# A helical minibinder against a carboxypeptidase regulatory-like protein

The starting design is a helical minibinder of 84 residues, set against a carboxypeptidase regulatory-like domain-containing protein from Anatilimnocola.

Target: MHRSIHSGRLGWFALACISGLAGCSSDVHPVEGLVVWKDNQQPASELAGSLIQFELPDLDMSSRGQIKADGSFQLTTHQQNDGAPLGEHIVLIIEVGRQSINGGSQLAPGKIDTRYASPRTTDLKVTVTPGKNQPQLEVERFKL

Starting binder: MEEVRKLAKKMIKKLREQKEYSFDLKVYSIGNFINLLAEKFPDFEKAKEEAFKTLEREAKKEDKNLVKVVEEGREYVEQILANQ

Predicted starting complex, target first:
């Protein structure tokens, strides 16, 4: 009956208003993750300062952050710490470079496997979903 | 210095096995290897030179591409050290 349609129209208006408000929200969702060592599940604190980057394979978009001293990171796409778009991202980690210790030339220790440094070789993936995302990434140490 | 040579031979094996790695990523991997040596050996300069001597010798036995990777790797490491 059209009277049920009238109730449906009120529901339709409510859905339209909700959809309009949802359409005004960001295309990105917060990502506040943690990098741990695969071998002992401890935070990868040694990676502090390294770049972590999430990429969608089908889009020319990336989301970036720095790994903190406690192994945590937050991603930025458009504005500081706003997160990453929905979907399955490949994840890169680019280690910071060298440091001098005790006034001599000394390379920083090789910390993680080099495969994480390229989109062609990394095996890290994270699926970003609506709402707050708190992924835990397991990384392997550089080994011969 | 025998341990350094053993590690450098393992590094050559790793570079050969990295078939999907670009030239530049293999050069980056040499940087990570030299960083490992800096952690393990108190006399870094001796370890670095012994490692590159061994890498160069072993690469010549196998593959012209590996020779180029090792040559660029030494240049890369020296540029990083000079920019300290």
């Amino acid at each position: 009956m059209h009277r049920s349609i009238h109730s449906g129209r009120l529901g339709w208006f409510a859905l339209a208003c909700i959809s309009g408000l949802a359409g005004c929200s960001s295309d990105v969702h917060p990502v506040e993750g943690l990098v741990v060592w695969k071998d002992n599940q401890q935070p990868a604190s040694e990676l502090a300062g390294s770049l972590i980057q999430f990429e969608l394979p089908d889009l020319d978009m990336s989301s970036r952050g720095q790994i903190k001293a406690d192994g945590s990171f937050q991603l930025t796409t458009h504005q500081q710490n706003d997160g990453a778009p929905l979907g399955e991202h490949i994840v890169l980690i680019i280690e910071v470079g060298r440091q001098s210790i005790n006034g001599g030339s000394q390379l920083a220790p090789g910390k993680i496997d080099t495969r994480y440094a390229s989109p062609r070789t990394t095996d890290l993936k994270v699926t970003v979903t609506p709402g707050k995302n708190q992924p835990q990434l397991e990384v392997e140490r550089f080994k011969l | 210095m025998e341990e350094v040579r053993k590690l450098a031979k393992k590094m050559i094996k790793k570079l050969r096995e990295q078939k999907e790695y670009s030239f530049d990523l293999k050069v980056y991997s040499i940087g990570n290897f030299i960083n490992l040596l800096a952690e393990k050996f108190p006399d870094f300069e001796k370890a670095k030179e012994e490692a590159f001597k061994t890498l160069e010798r072993e690469a010549k036995k196998e593959d012209k591409n590996l020779v180029k990777v090792v040559e660029e790797g030494r240049e890369y490491v020296e540029q990083i050290l000079a920019n300290q």

Binder helix 1 gathers L7, K10, M11 and K14 around the target's last residue, L144. Binder helix 2 runs past target F142 and T114 to the loop carrying L107, A108 and P109. Just ahead of that helix, binder Y21 hydrogen-bonds to target T114 and the backbone of R115.

All structures and effects described here are computed predictions, untested by experiment. Each mutant is compared with the parent sequence, meaning the best design up to that point.

## The target's L107 loop and L144 patch

We begin with Y to F at position 76 in helix 4, where the tyrosine has no steady target contact. Think of this mutation as a predicted upgrade to binding, and it is carried forward. F76 packs on target P109, as does binder Y28, which leaves T114. Binder N32 gains a hydrogen bond to the target's G110 backbone, and binder N35 moves from P109 to G110. Without its hydroxyl, the ring may sit more comfortably against the nonpolar proline.

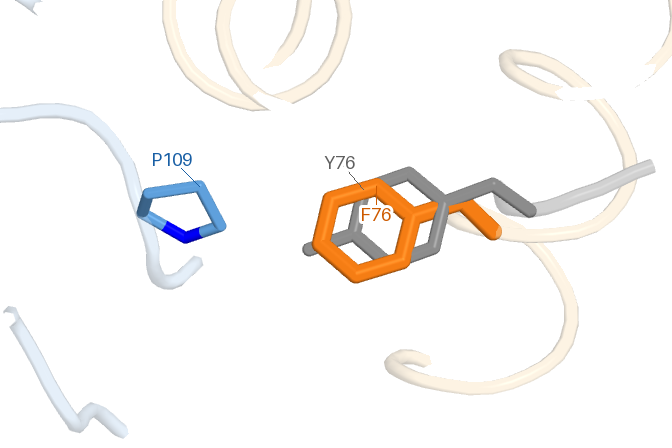
Y to F at position 76 beside target P109, with the old side chain gray, the new one orange and target residues blue. In every panel, a dashed line is a polar contact in that particular model; the text goes by what most predictions agree on, which may be fewer bonds.

The next mutant combines F to Y at position 44 in helix 3 with L to G at position 81 in helix 4. F44 grazes target L107, and L81 packs against it. With both introduced, predicted affinity falls. Neither new residue holds a steady contact. Glycine removes a hydrophobic side chain and tends to loosen helices, but the tyrosine could share the blame.

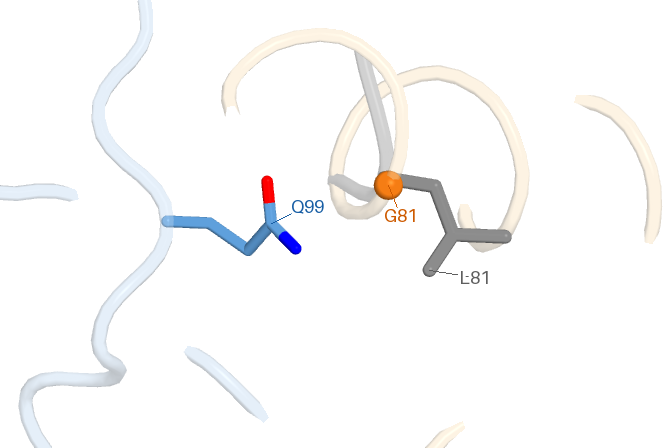
L to G at position 81 near target Q99, with the old binder laid onto the new pose.

M to L at position 11 alters a helix 1 residue that packs on target L144. Introduced into this binder, it is a large predicted setback for binding, leaving no reliable docking arrangement. Leucine is hydrophobic too, so this spot may need the reach and flexibility of unbranched methionine.

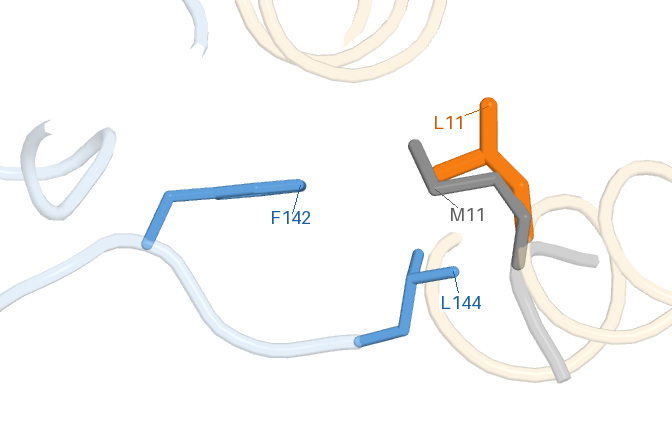
M to L at position 11, with target F142 and L144.

N to Q at position 35 lengthens a helix 2 residue that packs on target L107 and G110 and hydrogen-bonds to their backbone. Versus the parent sequence, the mutant is predicted to bind worse. Q35 rests on P109 without those bonds, and binder Y28 shifts from P109 toward target E95 and T114. The extra methylene probably carries the amide past its backbone partners.

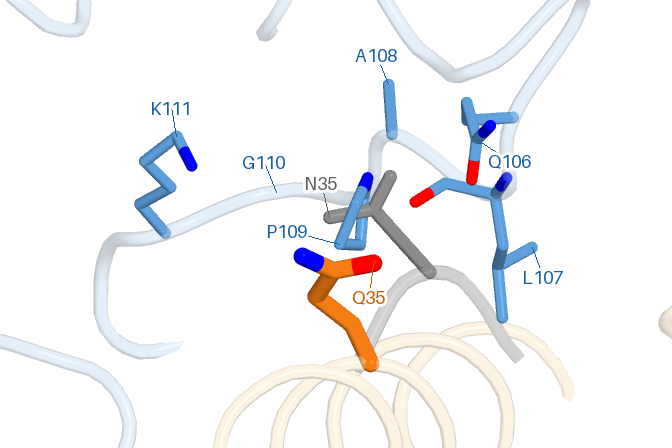
N to Q at position 35, along the target loop from Q106 to K111.

Next come L to Y at position 25 in helix 2 and I to S at position 80. L25 packs on target T114, S118 and T121, while I80 brushes L107, A108 and P109. Think of the pair as a major downgrade to modelled binding. No convincing complex emerges. Tyrosine may crowd its site, or serine may weaken helix 4's packing, and the two effects cannot be separated.

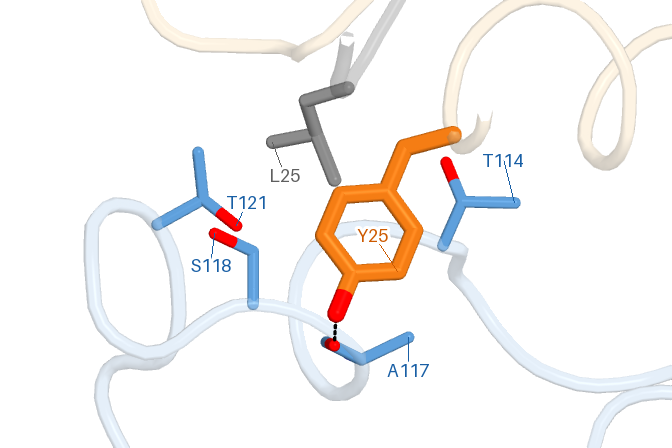
L to Y at position 25, with target T114, A117, S118 and T121.

L to H at position 7 changes another neighbor of target L144. With histidine introduced, computed affinity drops sharply. H7 still packs on L144, so the contacts alone do not explain this. A polar ring is plausibly a poor substitute in a hydrophobic cluster.

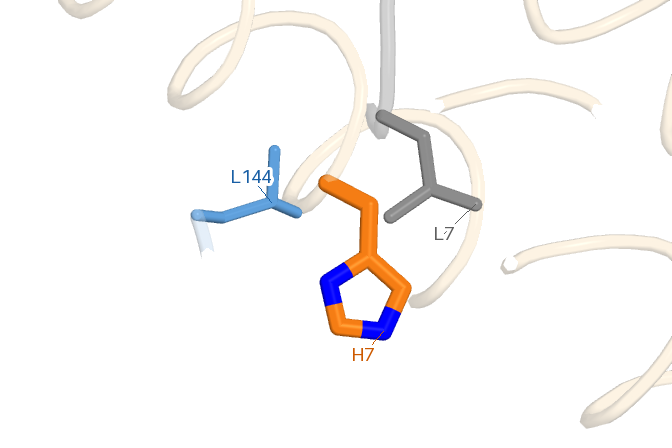
L to H at position 7, beside target L144.

E to T at position 39 replaces a helix 2 glutamate that lightly touches target Q106 and K111. In this binder, it is a predicted setback. T39 makes no steady contact, and binder Y28 and F76 both lose target P109, which N35 picks up. Removing a negative charge near K111 may matter, as may threonine's weaker preference for helices.

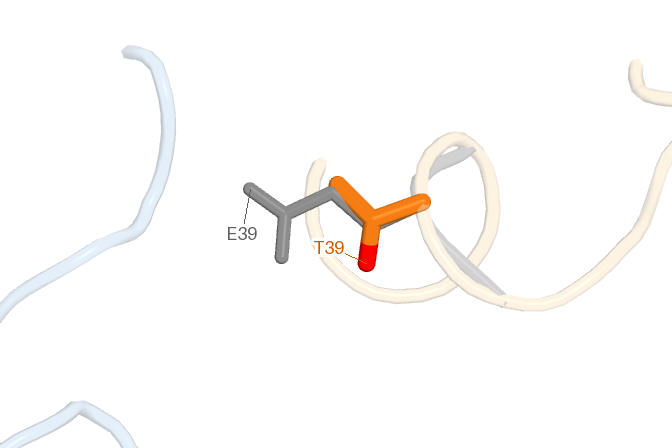
E to T at position 39, with the old binder laid onto the new pose and no target residue close enough to draw.

## Target T114 and the neighboring surface

This mutant pairs N to V at position 32 in helix 2 with F to V at position 76. N32 packs on target P109, G110 and F142 and hydrogen-bonds to T114 and the G110 backbone, while F76 lies on P109. Versus the parent sequence, it is predicted to bind better, and both valines are carried forward.

The binder shifts on the target. V32 packs on T114 and F142, and V76 has no steady contact. Binder Y21 gains a hydrogen bond to target T114 and packing on R115, while binder Y28 trades E95 and P109 for T114. A compact nonpolar group may suit the space between the threonine's methyl and the phenyl ring, though neither mutation can be credited alone.

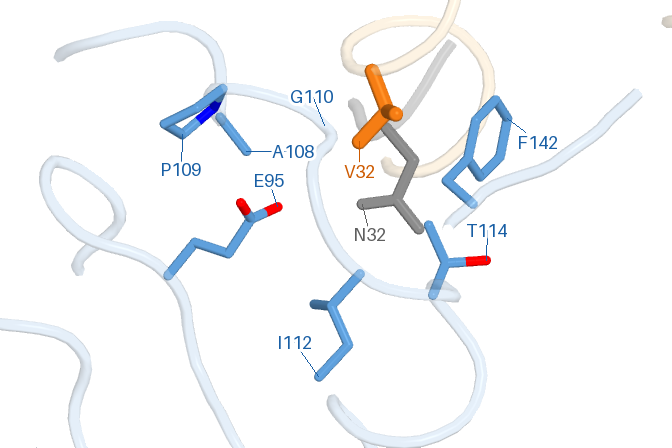
N to V at position 32, with target residues including P109, G110, T114 and F142.

Now take Y to W at position 21 with S to H at position 29. Both original residues hydrogen-bond to target T114, and Y21 also packs on T114, R115 and T121 and bonds to the R115 backbone. Think of this combination as a steep downgrade to predicted binding. W21 keeps some packing but neither hydrogen bond. H29 still bonds to T114 and reaches F142, while binder V32 loses T114 and binder E39 loses its salt bridge to target K111. The missing hydroxyl, the added bulk or both could be responsible.

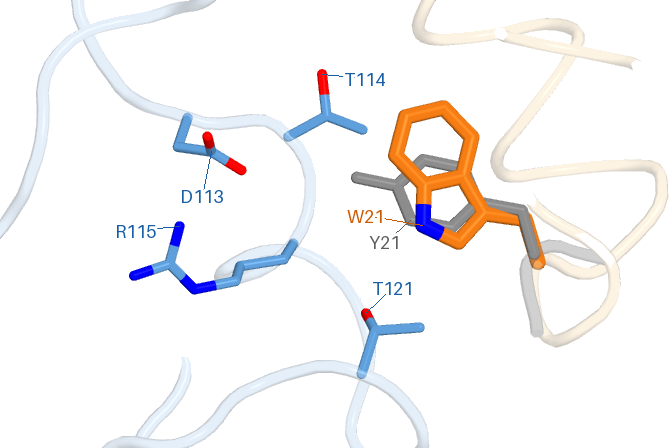
Y to W at position 21, with target D113, T114, R115 and T121.

Y to P at position 28 replaces a ring that spans target R98, I101, A108 and T114. With proline introduced, expected affinity falls a long way. P28 has no steady contact, and binder Y21 also lets go of T114. Besides removing a broad packing surface, proline probably distorts helix 2, since it lacks a backbone NH.

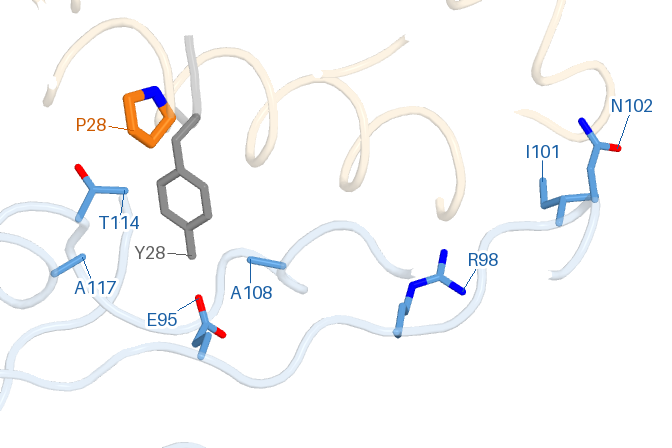
Y to P at position 28, with target residues including R98, I101, A108 and T114.

M to D at position 11 returns to the methionine on target L144. Introduced here, it is a severe setback for predicted binding, and the binder finds no dependable placement. Aspartate puts a charge in a greasy patch. Like leucine, it also lacks methionine's long, flexible chain.

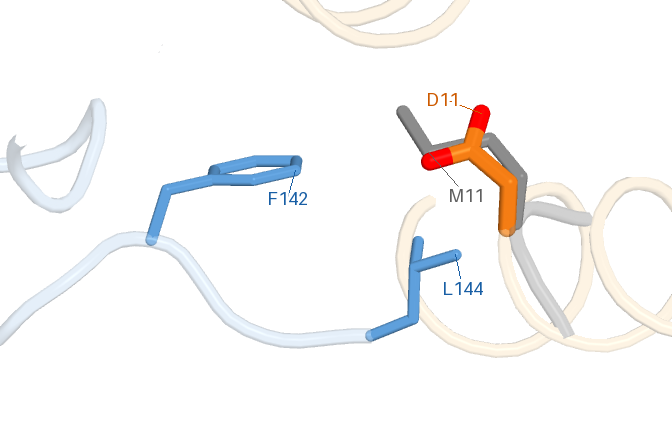
M to D at position 11 near target F142 and L144, with the mutant laid onto the earlier design's pose.

S to N at position 29 changes the helix 2 serine that hydrogen-bonds to target T114. Versus the parent sequence, the mutant is predicted to bind about equally well, and serine stays. N29 keeps the bond and packs on T114, while binder V32 loses that contact. A modest polar side chain seems able to do the same job.

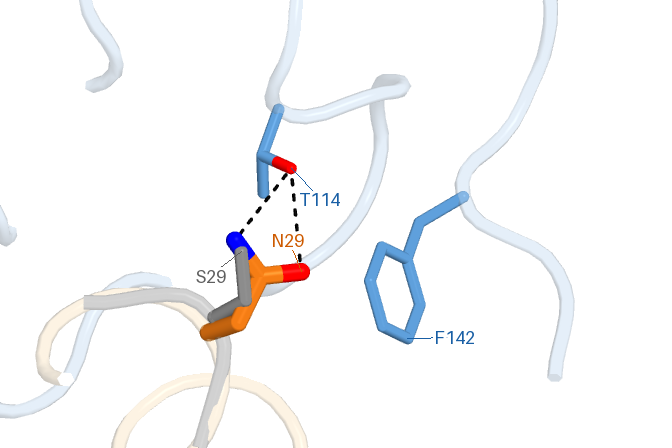
S to N at position 29, with target T114 and F142.

## The binding faces of helices 2 and 4

F to L at position 33 arrives with I to V at position 80. F33 packs on target L144, and I80 on Q106 and L107. Think of these together as a large predicted downgrade. V80 keeps its contacts, but L33 hardly reaches L144. Binder K14 leaves target F142 and L144 for a salt bridge with D113. This suggests a loosened cluster around L144, although valine may contribute.

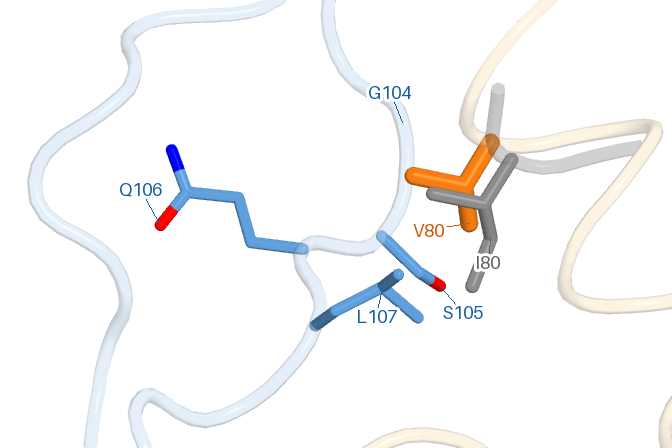
I to V at position 80, beside target G104, S105, Q106 and L107.

Another mutant joins S to H at position 29 with N to A at position 35. S29 bonds to target T114, while N35 packs on L107 and bonds to the A108 backbone. With these introduced, modelled affinity plunges, and no trustworthy pose remains. Alanine cannot supply that side-chain hydrogen bond, and histidine may crowd T114, so either could be at fault.

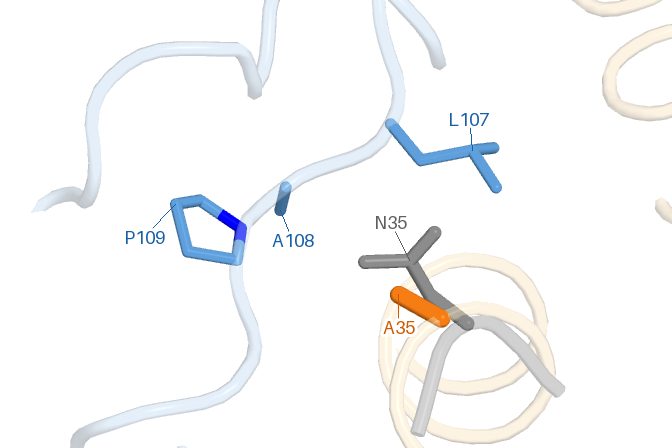
N to A at position 35, with target L107, A108 and P109.

S to K at position 29 again replaces the hydroxyl bonded to target T114. Introduced alone, it is a major setback for computed binding, with no well-defined complex. Given that asparagine is tolerated, lysine's length or charge is the likely difficulty.

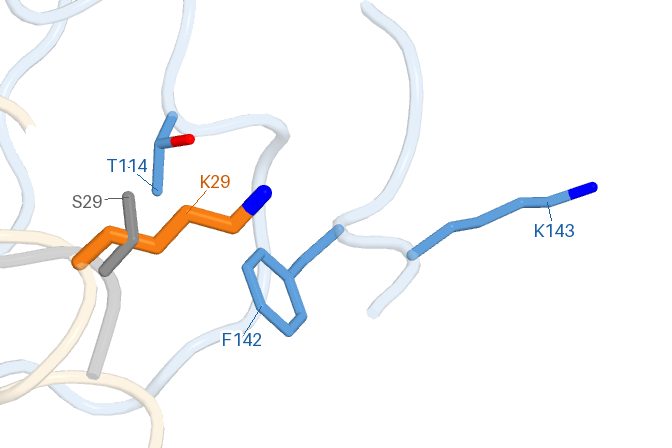
S to K at position 29, with target T114, F142 and K143.

I to F at position 80 enlarges the residue lying on target Q106 and L107. Versus the parent sequence, this mutant is predicted to bind worse. F80 keeps both contacts and adds S105, so lost contacts are no explanation. The ring may simply fit the loop less well.

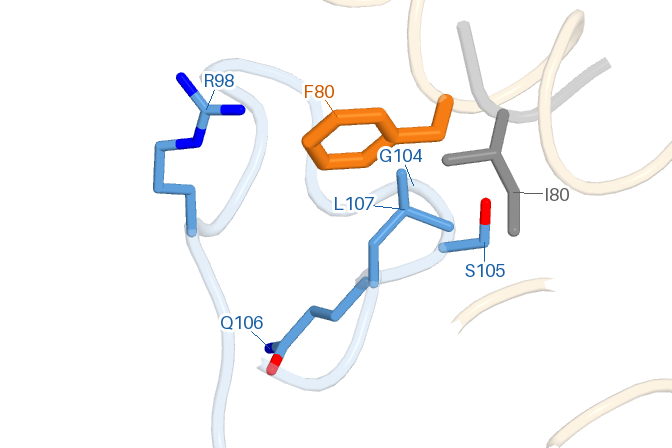
I to F at position 80, with target R98 and G104 through L107.

V to F at position 32 enlarges the side chain packed on target T114 and F142. Think of it as a heavy downgrade to predicted binding. F32 additionally reaches E95 and G110, but binder L36 loses F142. The ring probably wedges into a space better suited to a small residue.

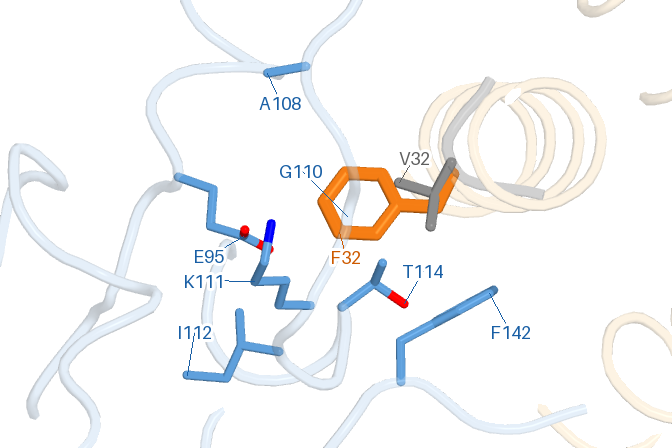
V to F at position 32, with target residues including E95, G110, T114 and F142.

## The interface as a whole

The best design is the mutant with valines at positions 32 and 76, replacing the starting asparagine and tyrosine. It is predicted to bind far better than the start, with a confidently modelled interface.

Final binder: MEEVRKLAKKMIKKLREQKEYSFDLKVYSIGVFINLLAEKFPDFEKAKEEAFKTLEREAKKEDKNLVKVVEEGREVVEQILANQ

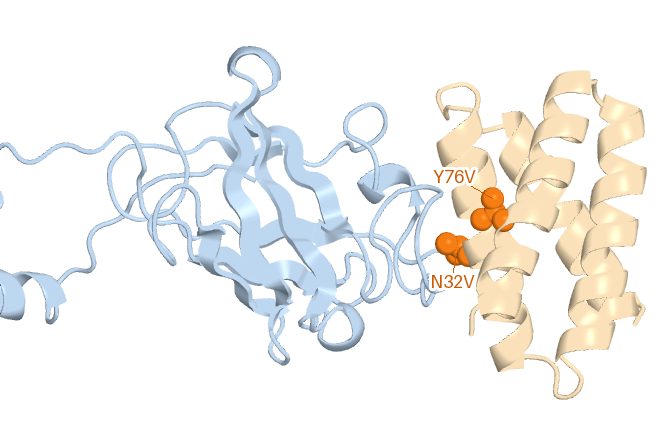
The final complex, with the target pale blue, the binder pale orange and side chains that differ from the start as orange spheres.

Around target L144, the predictions favor a hydrophobic cluster of binder L7, M11 and, on less direct evidence, F33, flanked by K10 and K14. Near target T114 and F142, they favor a broad aromatic at binder position 28, serine or asparagine at 29, and a compact residue at 32, where valine's gain comes paired with valine at 76. Binder Y21 and L25 cover the surface toward target T121, though neither is changed alone. Along the target's Q106 to K111 loop, the preferred binder residues are N35 for backbone hydrogen bonding, E39 opposite the lysine and I80 for packing.

The predictions argue against polar residues at 7 or 11, even leucine at 11, proline at 28, lysine at 29, glutamine at 35 and phenylalanine at 32 or 80. On this surface, a side chain's fit appears to matter more than how much of the target it touches.